Student: Which surface of the target does this nanobody cover?

Tutor: A helix and the neighbouring strand of an ACT domain-containing protein from Mesorhizobium. All structures and effects on binding here are computed predictions, not measurements.

Student: Here is the target: MNAPAAGRQPGYRLLITVDKGMQAVMRVLDVLAQRSVMPETINIEQGPEALAITVTVREFAESEAASIACRLQTLVTTRTVNVTQIS

And the starting nanobody: QVQLVESGGGLVQAGGSLRLSCAVSGRTFSRYAVGWFRQAPGKEREFVATISRSGSLILYADSVKGRFTISRDTAKNMVFLQMNSLKIEDTALYYCAVGTTLTVTRGGGGLDVDYWGQGTQVTVSS

The two are predicted to dock like this:
Amino acid sequence: MNAPAAGRQPGYRLLITVDKGMQAVMRVLDVLAQRSVMPETINIEQGPEALAITVTVREFAESEAASIACRLQTLVTTRTVNVTQIS
Amino acid sequence: QVQLVESGGGLVQAGGSLRLSCAVSGRTFSRYAVGWFRQAPGKEREFVATISRSGSLILYADSVKGRFTISRDTAKNMVFLQMNSLKIEDTALYYCAVGTTLTVTRGGGGLDVDYWGQGTQVTVSS
């Protein structure tokens, strides 16, 4: 808790758009669990045609965030994955 | 303020090759993913390729996979698009672009563009 802030590692926001249905959500969560990802936040919102799952992670290298995004895109229920660095 | 200057366009015969370059000005080049887009006359601008800031995520449109290669040189603030096996359908104005949000899609990708270059013309003749 008391670590100095110097040399901060980047965070990433993954916005995963998936087919409506809780099975699609569970597939995303399973990928995170299999990779031992400890998200800072997970938010799920229902839109008119799809679900939007927003996952924030901290202290990730870009290659790690990219690997997760590519793996999530292989899921049949995933429509898109947006990758944004957030600090 | 980021300025992008494309170069390397020109006239080439079908089956030939060109290498496009994009010089990116600004102190924050390393914060951006870089992409190439193209627009043929009468068509909407379309995604061609993007490379993430570290180079660890590279995405191509299906129409160019295996023929085009994107790369970046962070020391020189440069991005390149090597275009091989050019087809008449590749004729377009090619734009360099930068942004911080990449989209991974089935069979392709995208970039939320923050800044665009002015474009360089590529014309492929038979």

How do they meet?

Tutor: Numbering each chain sequentially, the binder's CDR2 loop gathers around target Glu62 on the helix. Its CDR3 pairs backbone to backbone with target Val81 and Val83 on the strand. Each trial alters the binder and is compared with the baseline, the best design so far.

Student: What does T101F do to predicted affinity?

Tutor: It reduces it sharply. Binder Thr101 rests against target Asn82 and hydrogen-bonds to Thr84. Phenylalanine adds bulk and removes the hydroxyl, either of which may explain why the variant has no reliable pose.

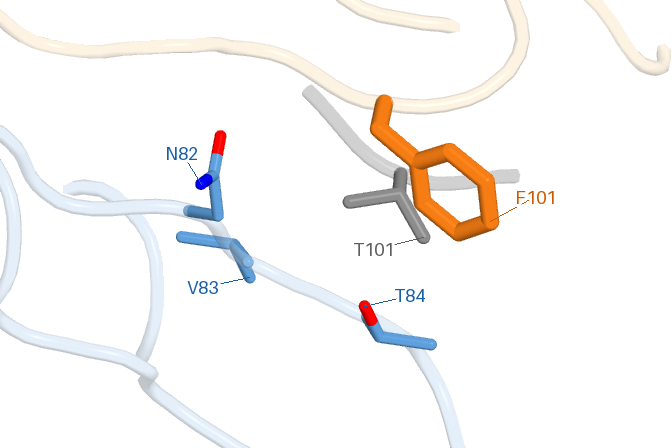
T101F beside target Asn82, Val83 and Thr84, with the old side chain gray, the new one orange and target residues blue. In every panel, a dashed line is a polar contact in that particular model; the text goes by what most predictions agree on, which may be fewer bonds.

Student: Where does the variant with R53M and S56Q land relative to the baseline?

Tutor: Far below it in the predictions. Binder Arg53 hydrogen-bonds to target Glu62 and Gln85, while Ser56 touches target Ser63. With methionine and glutamine there, the binding arrangement is uncertain, and neither substitution can be blamed alone.

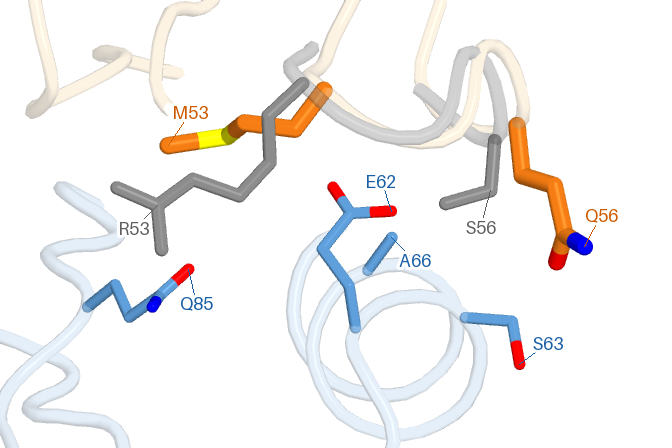
R53M and S56Q near target Glu62, Ser63, Ala66 and Gln85.

Student: True or false: L102I, V104L and T105I together are expected to favor binding.

Tutor: True, strongly, and this becomes the baseline. Binder Val104 lies against target Gln73; the longer leucine also reaches Ala69, Cys70 and Val81, plausibly filling a largely nonpolar space between helix and strand. Binder Ile105 settles against target Thr80, which threonine only grazes, and Ile102 keeps the backbone bond to target Val83. The credit belongs to the set.

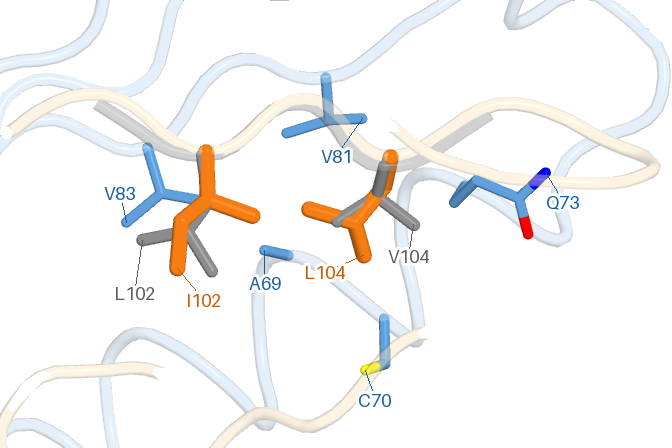
V104L and L102I with target Ala69, Cys70, Gln73, Val81 and Val83.

Student: How do T101I and I102L affect predicted affinity?

Tutor: They lower it greatly, leaving no dependable pose. Leucine at binder position 102 already pairs with target Val83 in the starting design, so suspicion falls on Ile101. It branches like threonine but lacks a hydroxyl for target Thr84.

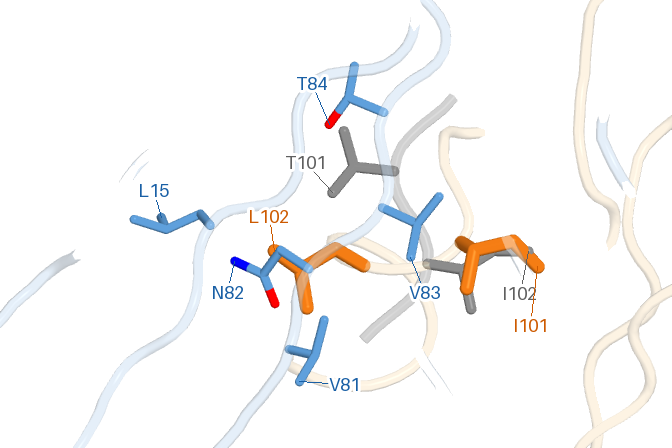
T101I and I102L laid onto the earlier design's pose, near target Val81, Asn82, Val83 and Thr84.

Student: Where does T101Y land?

Tutor: Far below the baseline, with no convincing modelled pose. Tyrosine has a hydroxyl, but at the far end of a ring. I infer that target Asn82 and Thr84 suit a short polar side chain like the binder's threonine.

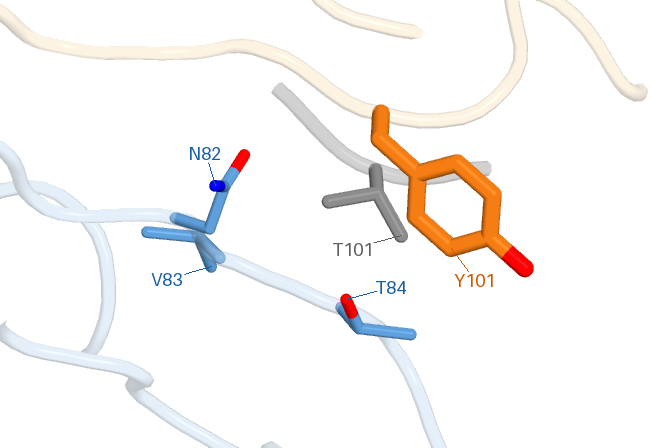
T101Y beside target Asn82, Val83 and Thr84.

Student: True or false: R53L with L57W would favor binding.

Tutor: False; the pair is predicted to disfavor it. Binder Trp57 keeps leucine's contact with target Ala66 and adds Val83, but Leu53 loses arginine's hold on target Glu62 and Gln85. Binder Ser56 trades packing on Glu62 for a hydrogen bond, and Ser54 loses its packing and backbone bond there. The losses apparently outweigh the gains.

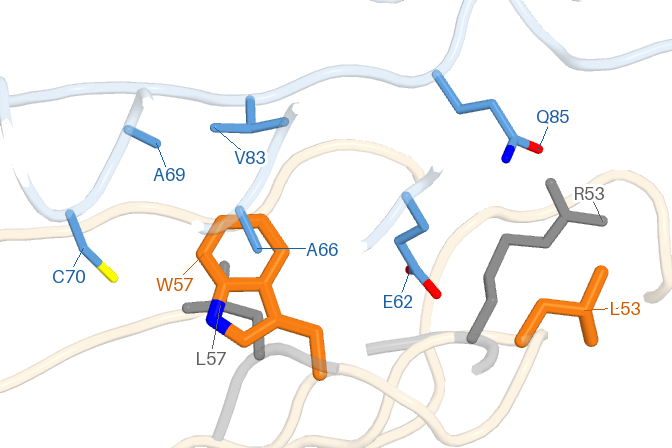
R53L and L57W near target Glu62, Ala66, Val83 and Gln85.

Student: What do S56I, L57V and L104I do to expected affinity?

Tutor: They cut it steeply. The original binder residues cover the target helix from Glu62 to Gln73. All three replacements branch next to the backbone, which might spoil that fit, but the pose is too uncertain to say.

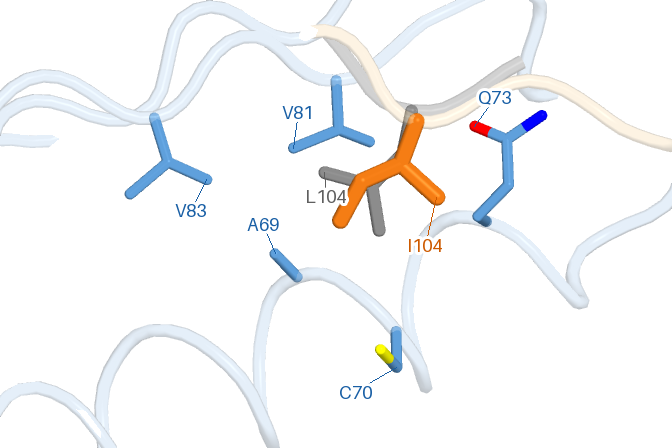
L104I among target Ala69, Cys70, Gln73, Val81 and Val83.

Student: And where does the combination of L57Y, T101F and I105G land?

Tutor: Far below the baseline in the predictions, without a trustworthy pose. It alters the binder residues touching target Ala66, Asn82, Thr84 and Thr80. T101F alone is very damaging in the starting design, so we learn little about the other two.

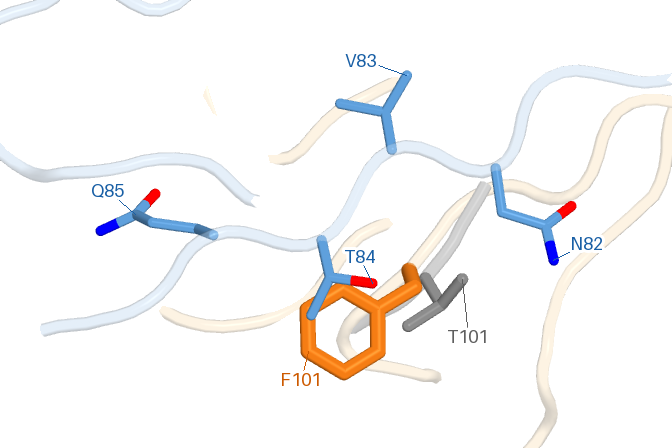
T101F laid onto the earlier design's pose, beside target Asn82, Val83, Thr84 and Gln85.

Student: True or false: S56G would favor binding.

Tutor: False; modelled binding weakens. In the baseline, binder Ser56 nestles against target Glu62 and Ser63. Glycine offers only a backbone hydrogen bond to Glu62, which seemingly cannot make up for the missing side chain.

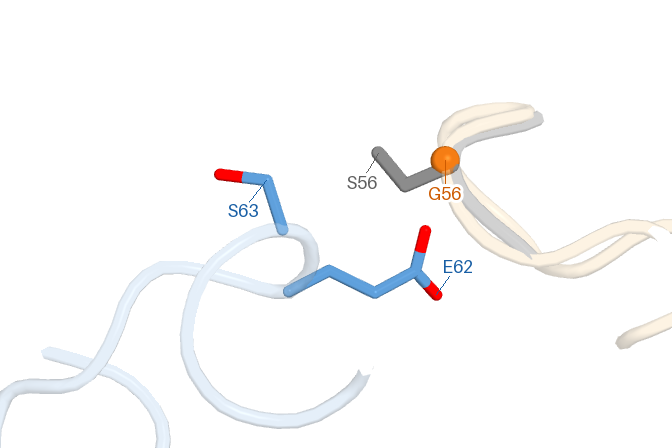
S56G next to target Glu62 and Ser63.

Student: What happens to predicted affinity with S54N, S56T and I102G?

Tutor: It drops sharply, and the nanobody cannot be placed with confidence. Binder Ser54 and Ser56 both meet target Glu62, while Ile102 pairs with target Val83. Larger residues might disturb the first site and flexible glycine the second, but their effects cannot be separated.

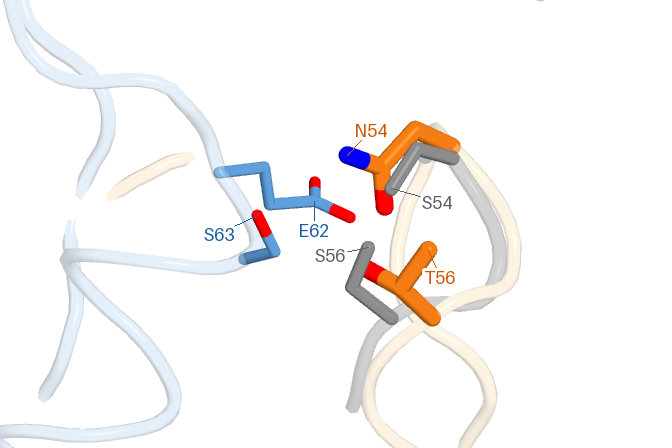
S54N and S56T laid onto the earlier design's pose, near target Glu62 and Ser63.

Student: Where does R106N land?

Tutor: About on par in the predictions, so the baseline stays. Binder Arg106 hydrogen-bonds to the backbone of target Leu75 and Thr78, whereas asparagine bonds to target Gln73. One polar contact seems able to replace another here.

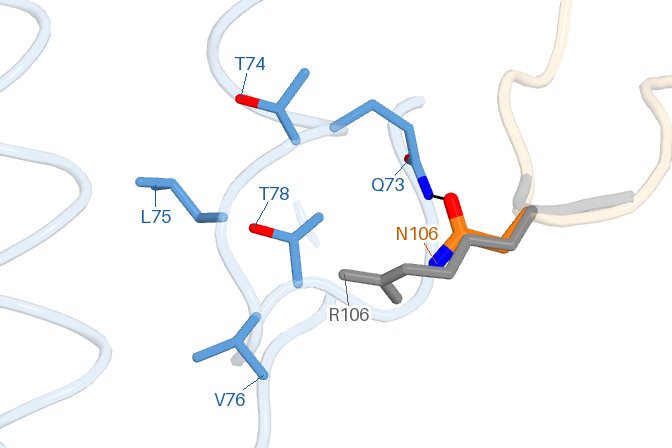
R106N near target Gln73, Leu75 and Thr78.

Student: True or false: S56Y would favor binding.

Tutor: False; it is expected to weaken binding. Tyrosine keeps serine's contact with target Ser63 and reaches Ala66, but leaves Glu62. Binder Leu104 also loses its packing against target Val81. As with glycine, giving up the close fit against Glu62 may be the cost.

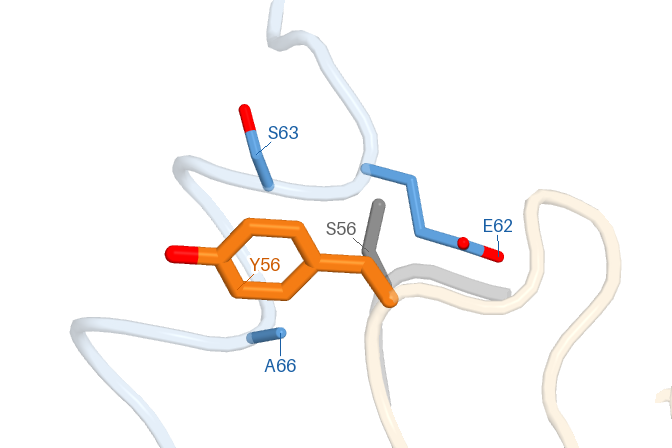
S56Y with target Glu62, Ser63 and Ala66.

Student: What do I102T and T103A do to computed affinity?

Tutor: They reduce it greatly, and no clear pose emerges. Binder Thr103 touches target Thr80 and hydrogen-bonds to Asn82, a bond alanine's side chain cannot make. Threonine at 102 also makes the position paired with target Val83 more polar. Either could matter.

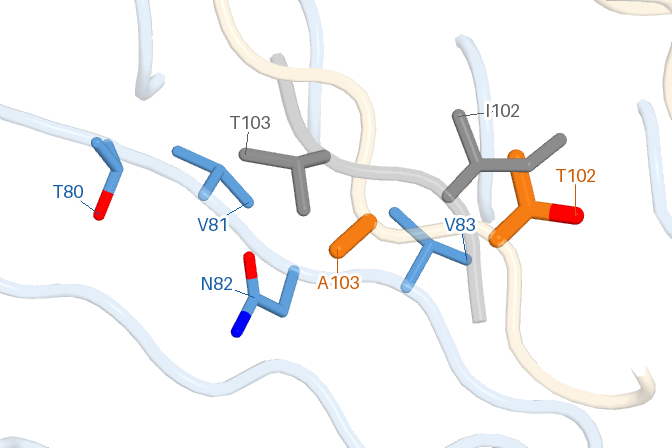
I102T and T103A laid onto the earlier design's pose, along target Thr80, Val81, Asn82 and Val83.

Student: Where does S54T land?

Tutor: Above the baseline in the predictions, and it is carried forward. Like serine, binder Thr54 touches target Glu62 and hydrogen-bonds to it through both backbone and side chain. The unchanged contacts do not explain the gain.

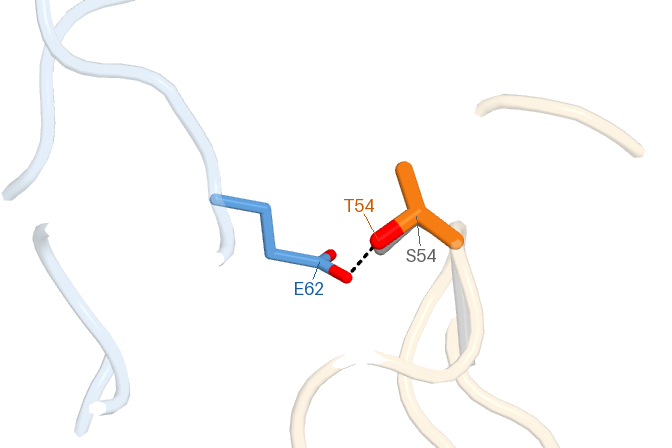
S54T beside target Glu62.

Student: True or false: R53W would favor binding.

Tutor: True, by prediction, making it the new baseline. Tryptophan gives up arginine's hydrogen bond to target Gln85, keeps the backbone bond to Glu62, and spreads across target Tyr12, Glu62, Val83 and Gln85. Binder Gly55 and Ser56 also gain bonds to Glu62. The broad ring probably matters more than greasiness alone, since leucine here, alongside L57W, makes no lasting contact.

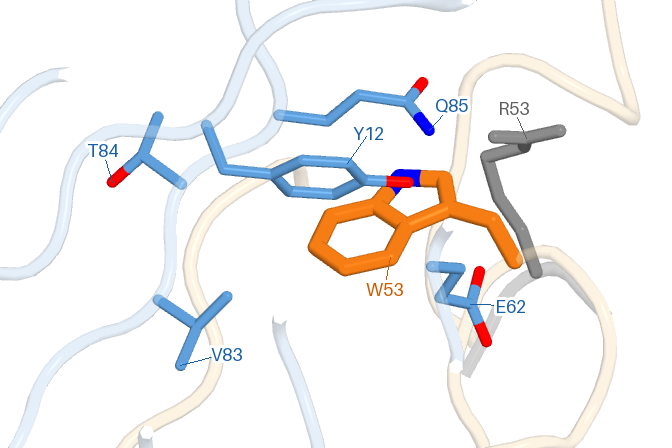
R53W against target Tyr12, Glu62, Val83, Thr84 and Gln85.

Student: What do A33P and S52G do to predicted affinity?

Tutor: They raise it, and both are kept. Binder position 33, in CDR1, has no persistent target contact either way, and Gly52 loses serine's hydrogen bond to target Glu62. Binder Thr54 loses its packing there, and Gly55 and Ser56 each lose a bond. In exchange, binder Trp53 reaches target Thr84, while Leu57 gains a backbone bond to Glu62 and contact with Val83. CDR2 may be settling differently, though neither substitution is tested alone.

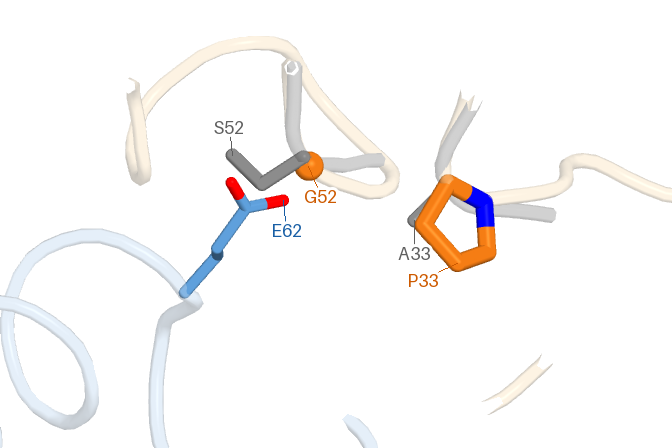
S52G and A33P, shown with target Glu62.

Student: Which design is best overall?

Tutor: That last one, carrying A33P, S52G, R53W, S54T, L102I, V104L and T105I. Its modelled interface is confident, and it is predicted to bind far better than the start.

Its sequence is: QVQLVESGGGLVQAGGSLRLSCAVSGRTFSRYPVGWFRQAPGKEREFVATIGWTGSLILYADSVKGRFTISRDTAKNMVFLQMNSLKIEDTALYYCAVGTTITLIRGGGGLDVDYWGQGTQVTVSS

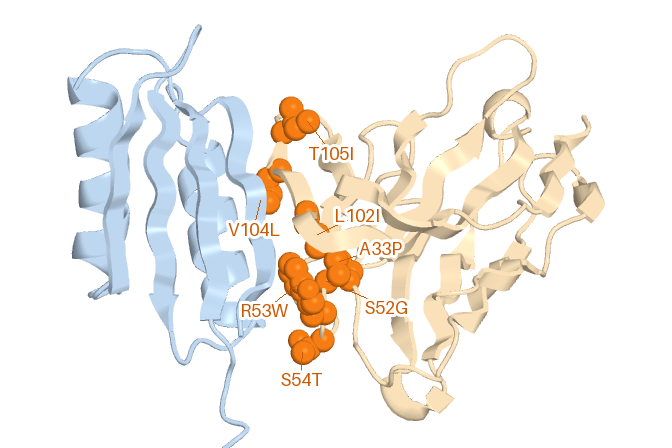
The final complex, with the target pale blue, the binder pale orange and side chains that differ from the start as orange spheres.

Student: So what does this target want from a binder?

Tutor: Along the target strand, the predictions favor backbone pairing from binder positions 102 and 104, with short polar threonines at 101 and 103 bonding to target Thr84 and Asn82. They favor Ile102, Leu104 and Ile105 as a nonpolar set, the leucine bridging helix and strand. Position 106 accepts arginine or asparagine.

Around target Glu62, they favor backbone hydrogen bonds from CDR2, with threonine at 54, serine at 56 and leucine at 57 reaching target Ala66 and Val83. A broad tryptophan at 53 covers the patch by target Tyr12 and Gln85, and Gly52 is favored in company with Pro33.

They argue against aromatic rings at 101, glycine or tyrosine at 56 and, less certainly, removing the hydroxyl at 101 or 103.